Researcher: The target is a helix-turn-helix DNA binding protein: MVHMTETKTAAPTFLTLADIARVIGVGIDSMRVYHQRASRNRRANAPKPGDLPAPDETFGRSPVWSAETVTEWIASRPGRGAGGGRPPRQA

The starting nanobody, numbered sequentially, is: EVQLVESGGGLVQAGGSLRLSCAASGSISDNAVMGWYRQAPGKQRVVVASILSDDIIYYSNSVKGRFTISRDNAKNTVYLQMNSLKPEDTAVYYCWLQNRGGPPYWGQGTQVTVSS

Computed backbone of the complex, before any changes:
């Protein structure tokens, strides 16, 4: 999958909901629920920790997220309990 | 559970190269997401590169073209080849891994220092 940049700026890689579902190992229906819930929370000005972030773009009718956005979301998700999955801090 | 051990850090002159390794042990899924973050002195921890899947790799703009992330699934090891190093690359580099459906894991970090 190595693609040559055709411009001076590197083009970002974008993921669909199906791509994100595959990456984190959940079903597409669950991923749609996550997207709907996160979108509802943002519309209510009440985003929650761990919410799927807003799409970076829309390709046709499909929302997509940049690989950067997905990477940061995965790393910040609550992973092992109520306190969230933040990286350990080094003093 | 998963343990991550980074290695390969050190002191290097600007323009030089280093290769970081992160060996993962424990219950590792075939499609685990793996990557590298770094934290420079006085700065926030930021993503450097990640392998989201075999065909989806992310690099931050500051390292694109200079750093290459790769992994060896047989050894459960992720690598970061760092070329054309600059003093602003000086940071503690953290490996991270998340199994499919599981919690994220972080290494303890390895120091990279680039002298001018």
């Amino acid at each position: 999958m190595v693609h040559m940049t055709e411009t001076k700026t590197a083009a970002p890689t974008f993921l669909t909901l199906a791509d994100i579902a595959r990456v984190i190992g959940v079903g597409i229906d669950s991923m749609r629920v996550y997207h709907q819930r996160a979108s509802r929370n943002r519309r209510a000005n009440a985003p929650k920790p761990g919410d799927l972030p807003a799409p970076d773009e829309t390709f046709g009718r499909s929302p997509v997220w940049s690989a950067e956005t997905v990477t940061e979301w995965i790393a910040s998700r609550p992973g092992r309990g109520a306190g969230g999955g933040r990286p350990p801090r080094q003093a | 559970e998963v343990q991550l051990v980074e290695s390969g850090g050190g002191l290097v002159q600007a323009g030089g190269s280093l290769r970081l390794s992160c060996a993962a042990s424990g219950s590792i899924s075939d499609n685990a997401v793996m990557g590298w973050y770094r934290q420079a002195p006085g700065k926030q921890r930021v993503v450097v590169a990640s392998i989201l899947s075999d065909d989806i790799i992310y690099y931050s703009n500051s390292v694109k073209g200079r750093f290459t992330i790769s992994r060896d699934n047989a050894k459960n090891t992720v690598y970061l080849q760092m070329n054309s190093l600059k003093p602003e690359d000086t940071a503690v580099y953290y490996c991270w891994l998340q199994n499919r459906g599981g919690p994220p894991y972080w290494g303890q970090g390895t120091q990279v220092t680039v002298s001018s």

Modeller: Every structure and effect on binding here is a computed estimate, not a measurement.

Researcher: Will the target be bound less tightly after p.Ile57Pro in the binder's CDR2?

Modeller: Yes, less tightly, by prediction. Neither design docks reliably, so contacts cannot explain it, though proline may strain the backbone. The starting design remains the running best.

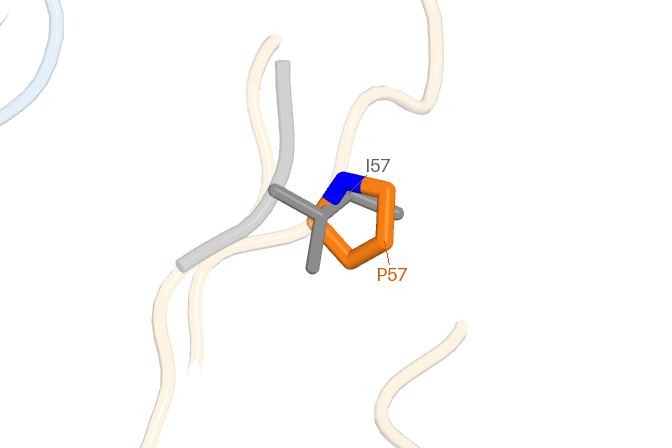
p.Ile57Pro, with no target residue nearby; close-ups show old side chains gray, new ones orange and target residues blue. Throughout, dashed lines are the polar contacts of just the one model drawn; the discussion ignores those that don't recur across predictions.

Researcher: If we swap in p.Arg100Thr in CDR3, does the binder hold on any differently?

Modeller: Not really; the predicted hold is about the same. The placement is uncertain with or without the positive charge, and arginine stays.

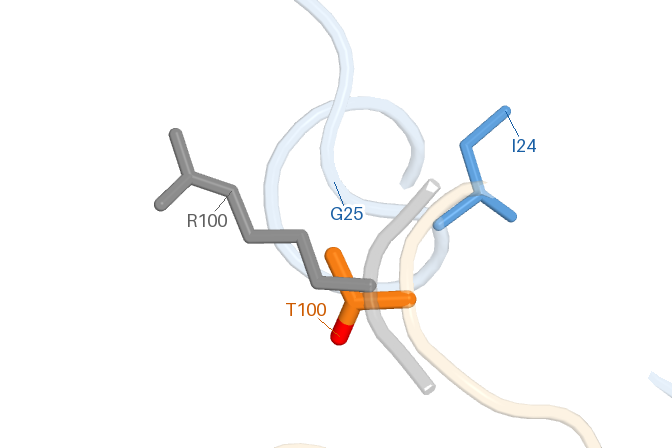
p.Arg100Thr near target Ile24 and Gly25.

Researcher: How is the favourability of binding affected by p.Ser50Phe in CDR2 with p.Trp96Ser in CDR3?

Modeller: It is predicted to go down. One site gains an aromatic ring and the other loses one, but without a dependable pose neither can be blamed. Both are dropped.

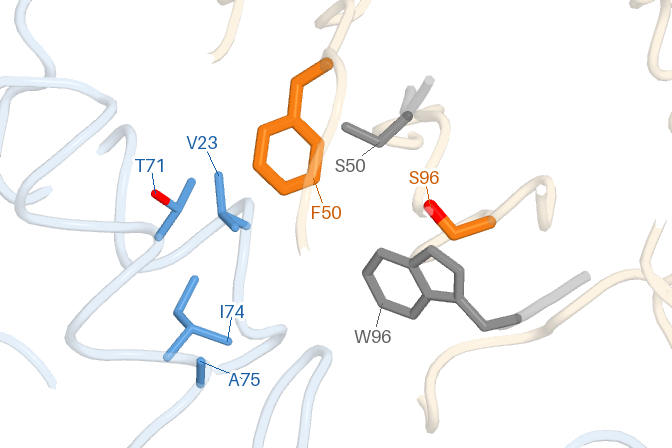
p.Ser50Phe and p.Trp96Ser with target Val23, Thr71, Ile74 and Ala75.

Researcher: Do p.Leu52Trp and p.Asp55Thr, both in CDR2, improve recognition?

Modeller: No, predicted recognition worsens. The pair adds bulk and removes a charge, but docking stays too uncertain to explain the loss. We keep neither.

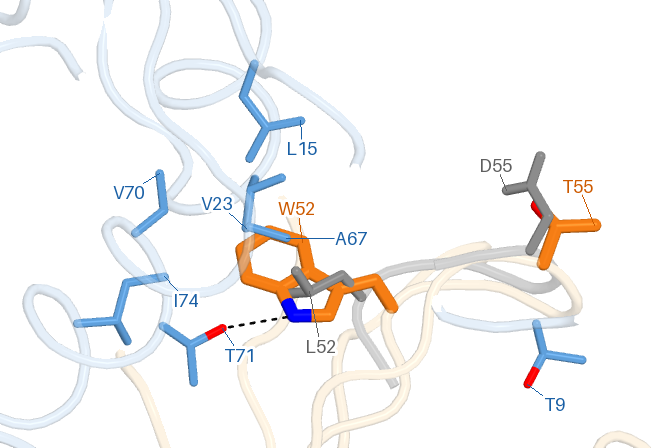
p.Leu52Trp and p.Asp55Thr overlaid near target Leu15, Val23, Ala67 and Val70.

Researcher: Should we expect p.Asp54Glu in CDR2 to improve the binder?

Modeller: Yes, improvement is expected, and this candidate becomes the running best. The model now settles on a pose. The longer acidic side chain makes no consistent target contact, so its effect may be indirect.

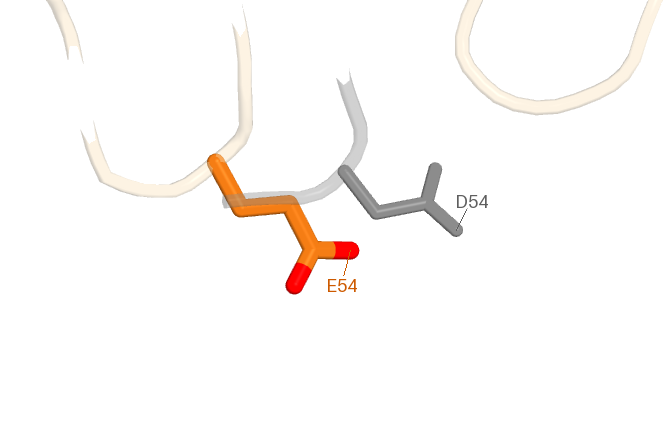
p.Asp54Glu, with no target residue close enough to draw.

Researcher: Do p.Pro104Tyr and p.Tyr105Glu in CDR3 sacrifice binding strength?

Modeller: Yes, predicted strength falls, so both are discarded. Binder Pro104 lay against target Pro78 and Gly79, with a backbone hydrogen bond to Arg80, while binder Tyr105 rested on Arg80 and Gly81. Replacing both leaves no reliable pose, perhaps because their rings helped seat the loop.

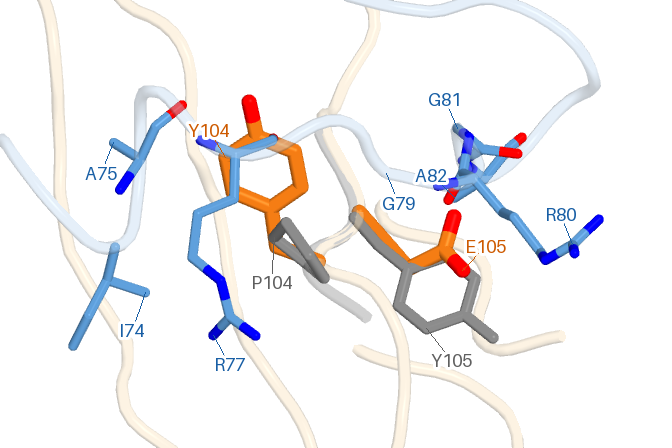
p.Pro104Tyr and p.Tyr105Glu overlaid near target Gly79, Arg80 and Gly81.

Researcher: Will the target be bound less tightly after p.Tyr105Ser alone?

Modeller: No, about equally tightly in the model. Serine gives up tyrosine's contacts and the binder shifts, losing those of Pro104 too. Binder Leu52 now meets target Val70, which may compensate. The running best stands.

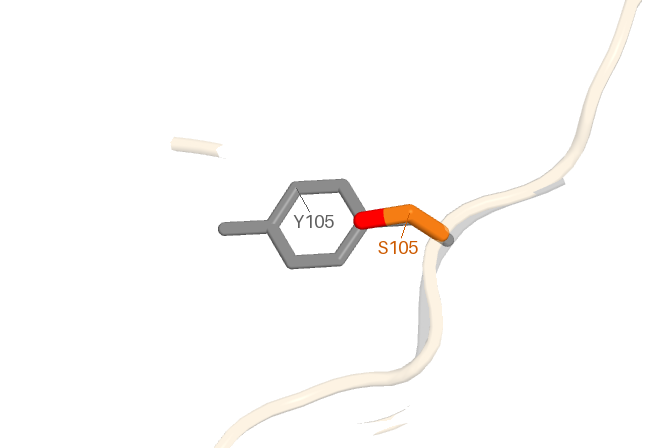
p.Tyr105Ser in overlay, with no target residue nearby.

Researcher: With p.Ser53Pro in CDR2 and p.Tyr105Ala in CDR3, does the binder hold on differently?

Modeller: Yes, it is predicted to lose hold, and neither is kept. Binder Ser53 only grazed target Arg22, and Tyr105 lay on Arg80 and Gly81; now the pose is uncertain. Since serine was tolerated at 105, proline is a suspect, but nothing isolates it.

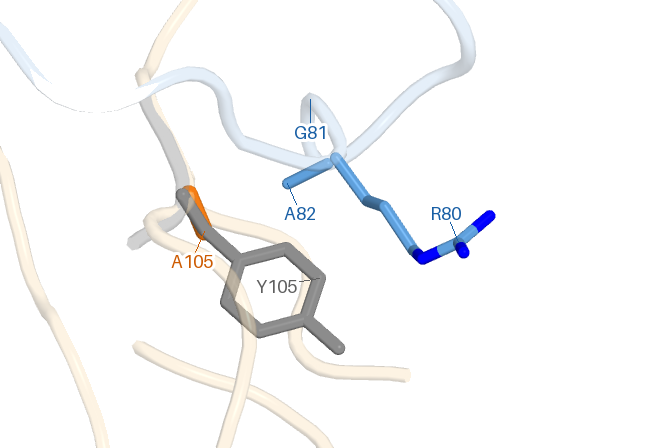
p.Tyr105Ala overlaid near target Arg80, Gly81 and Ala82.

Researcher: How does p.Gln98Ser in CDR3 affect the favourability of binding?

Modeller: It goes up greatly in the prediction, giving a new running best. Glutamine pressed against target Ile74, which serine just brushes. The binder shifts: its Leu52 meets target Val70, its Tyr58 hydrogen-bonds to Glu68, and its Pro103 takes over Pro78 as Pro104 loses its earlier contacts. A smaller side chain probably lets the binder settle against the helix.

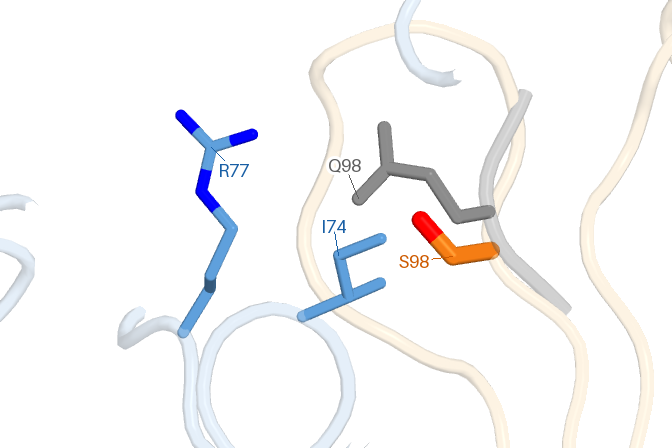
p.Gln98Ser with target Ile74 and Arg77.

Researcher: Does p.Ser50Asn in CDR2 improve recognition?

Modeller: No, predicted recognition worsens sharply, so serine stays. Both residues touch and hydrogen-bond to target Thr71, so the contacts don't explain it. The larger amide may fit poorly so close to the helix.

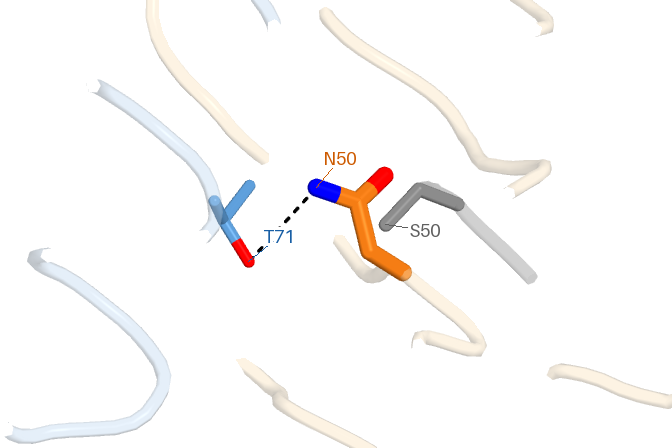
p.Ser50Asn beside target Thr71.

Researcher: Should we expect an improvement from p.Ser98Ala in CDR3?

Modeller: No, expect no meaningful change. Alanine skims target Ile74 as serine does, although binder Pro103 loses touch with Pro78. Small size seems to matter more here than the hydroxyl. We retain serine.

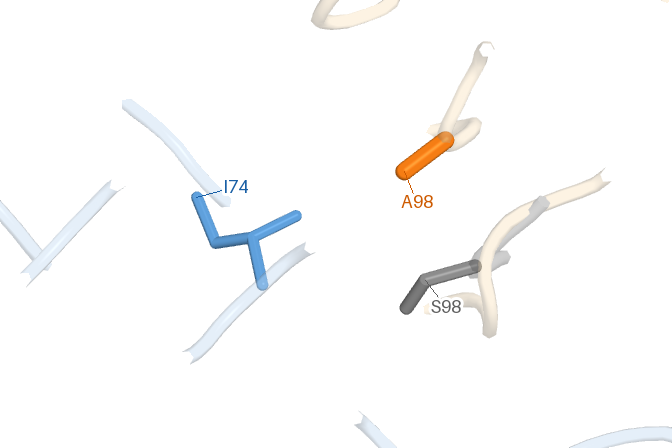
p.Ser98Ala beside target Ile74.

Researcher: Do p.Tyr58Glu in CDR2 and p.Arg100Tyr in CDR3 sacrifice strength?

Modeller: Yes, a great deal of predicted strength, and both are dropped. Position 58 still touches target Ala67 and Glu68, but trades its hydrogen bond for a negative charge beside Glu68. Either residue at 100 only grazes target Ile24 and Gly25, and binder Leu52 gains contact with Thr71. Repulsion is the likely cause, though the mutations are not separated.

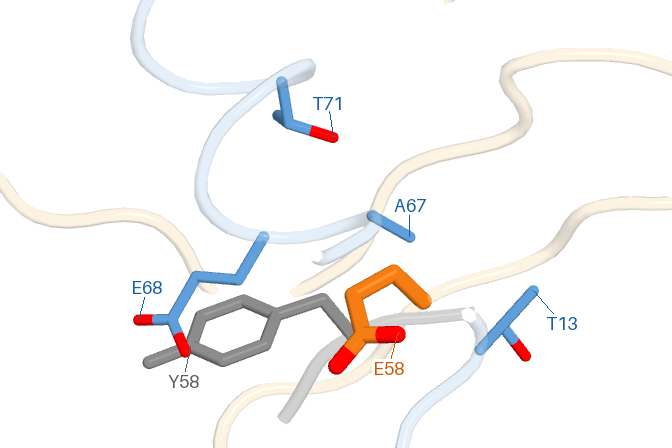
p.Tyr58Glu with target Thr13, Ala67, Glu68 and Thr71.

Researcher: Will the target be bound less tightly after p.Leu52Val in CDR2?

Modeller: Yes, far less tightly, the model predicts. Leucine spans target Val23, Ala67 and Val70, whereas valine reaches only Val23. It appears too short to cover this hydrophobic patch, so leucine stays.

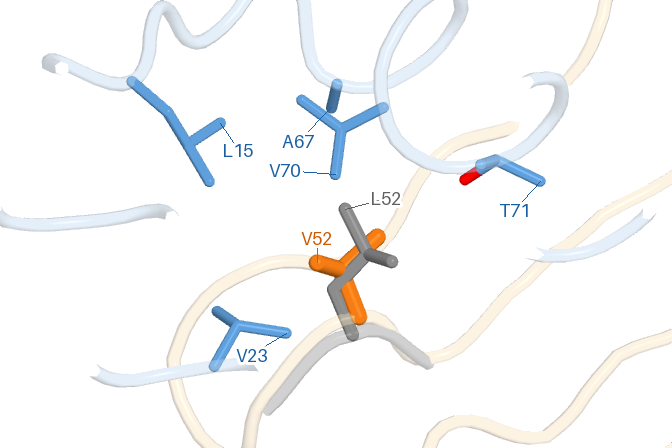
p.Leu52Val overlaid with target Val23, Ala67 and Val70.

Researcher: If we swap in p.Arg100Leu in CDR3, is the hold any different?

Modeller: Not really, by prediction. Both side chains have only glancing contact with target Ile24 and Gly25, and the charge seems dispensable, as with threonine earlier. The running best is unchanged.

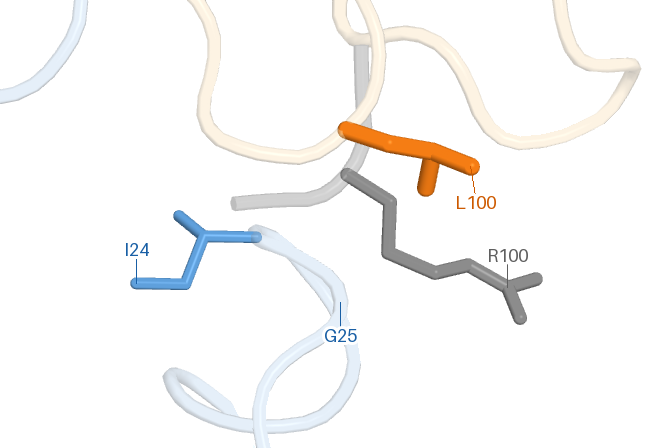
p.Arg100Leu near target Ile24 and Gly25.

Researcher: How do p.Leu52Ile and p.Tyr58Trp in CDR2 affect the favourability of binding?

Modeller: It drops steeply in the model, and we keep neither. The binder shifts, with isoleucine retaining target Val23 and Ala67 but missing Val70. Tryptophan still covers Ala67 and Glu68 but loses the hydrogen bond. Either loss could be responsible.

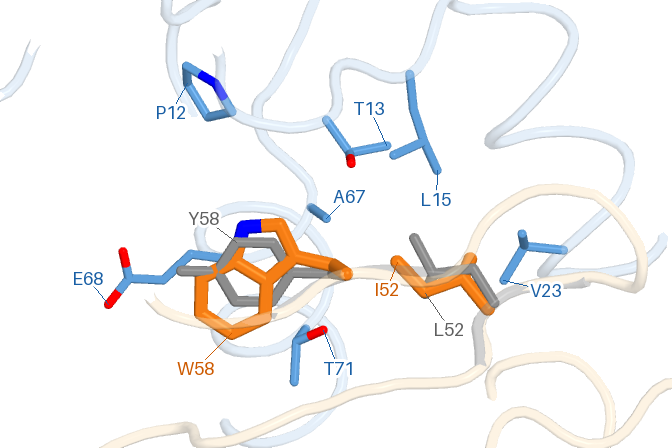
p.Leu52Ile and p.Tyr58Trp overlaid with target Val23, Ala67 and Glu68.

Researcher: Do p.Asp55Leu in CDR2 and p.Gly101Arg in CDR3 improve recognition?

Modeller: No, predicted recognition worsens, so both are set aside. Position 55 has no lasting contact either way. Gly101 lightly touched target Ile24 and Arg77; arginine rests on Val26 and makes a backbone hydrogen bond to Arg77. Binder Arg45 and Ser98 gain hydrogen bonds to the target's Pro88 backbone and Arg77 respectively, and binder Tyr105 meets Gly83. These gains don't explain the decline; losing glycine's flexibility might.

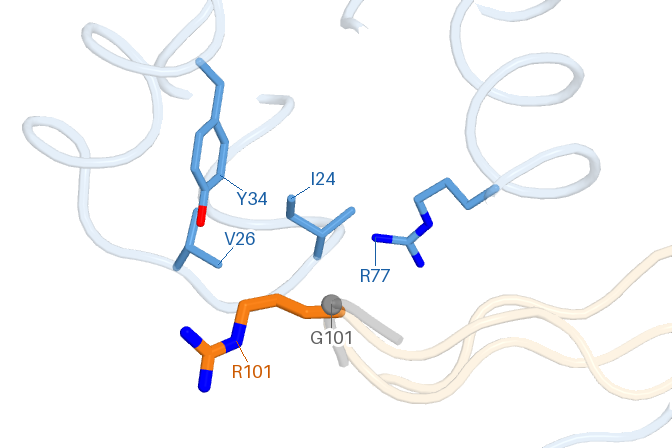
p.Gly101Arg with target Ile24, Val26, Tyr34 and Arg77.

Researcher: Should we expect p.Ile28Val with p.Asn31Ile in CDR1 to improve the binder?

Modeller: Yes, improvement is expected, and both are carried forward. Neither residue at 28 makes steady contact. Asn31 only brushed target Arg22, Val23 and Gly25, whereas isoleucine nestles against Ile24 and Gly25, and binder Arg100 gains a hydrogen bond to the Gly25 backbone. Better nonpolar packing is plausible, but the credit belongs to the pair.

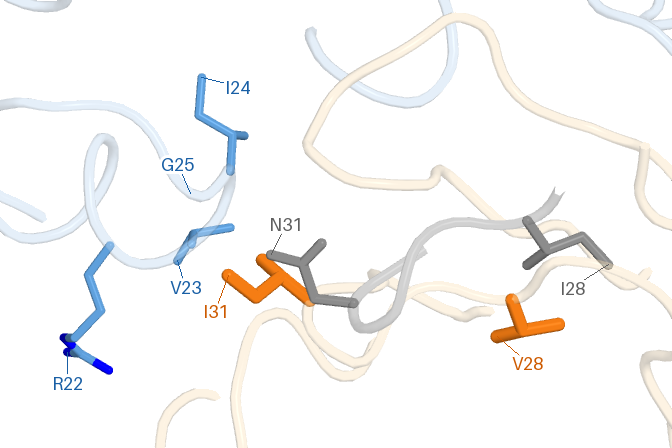
p.Ile28Val and p.Asn31Ile with target Arg22, Val23, Ile24 and Gly25.

Researcher: Which design is best overall?

Modeller: That candidate, combining p.Ile28Val, p.Asn31Ile, p.Asp54Glu and p.Gln98Ser. It is predicted to bind far better than the start, with a confidently modelled interface: EVQLVESGGGLVQAGGSLRLSCAASGSVSDIAVMGWYRQAPGKQRVVVASILSEDIIYYSNSVKGRFTISRDNAKNTVYLQMNSLKPEDTAVYYCWLSNRGGPPYWGQGTQVTVSS

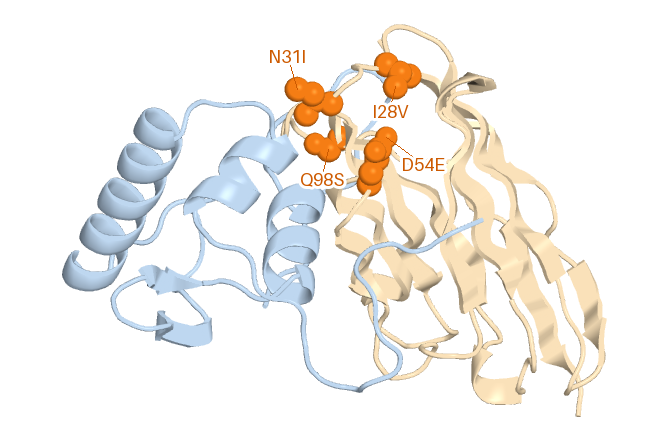
The final complex, with target pale blue, binder pale orange and side chains that differ from the start as orange spheres.

Researcher: What does this target want from a binder?

Modeller: The predictions favor close, largely nonpolar coverage of its helix from Ala67 to Ala75. On the binder, that means leucine at 52 reaching Val23, Ala67 and Val70, serine at 50 hydrogen-bonding to Thr71, and tyrosine at 58 hydrogen-bonding to Glu68. Position 98 does best small, as serine or alanine. Binder Trp96 covers Thr71, Ile74 and Ala75, supported along this helix by framework Tyr37, Val47 and Trp106, though none was varied alone.

At the edges, the predictions favor binder Ile31, paired with Val28, against target Ile24 and Gly25, and Glu54 for reasons the contacts leave unclear. Binder Gly101, Pro103 and Tyr105 follow the target loop from Arg77 to Gly83, while position 100 tolerated threonine or leucine.

The modelled outcomes argue against shortening 52, enlarging 50 or returning to glutamine at 98. More tentatively, since the evidence comes from paired mutations, they disfavor isoleucine at 52, arginine at 101, and either tryptophan or a negative charge at 58, facing target Glu68.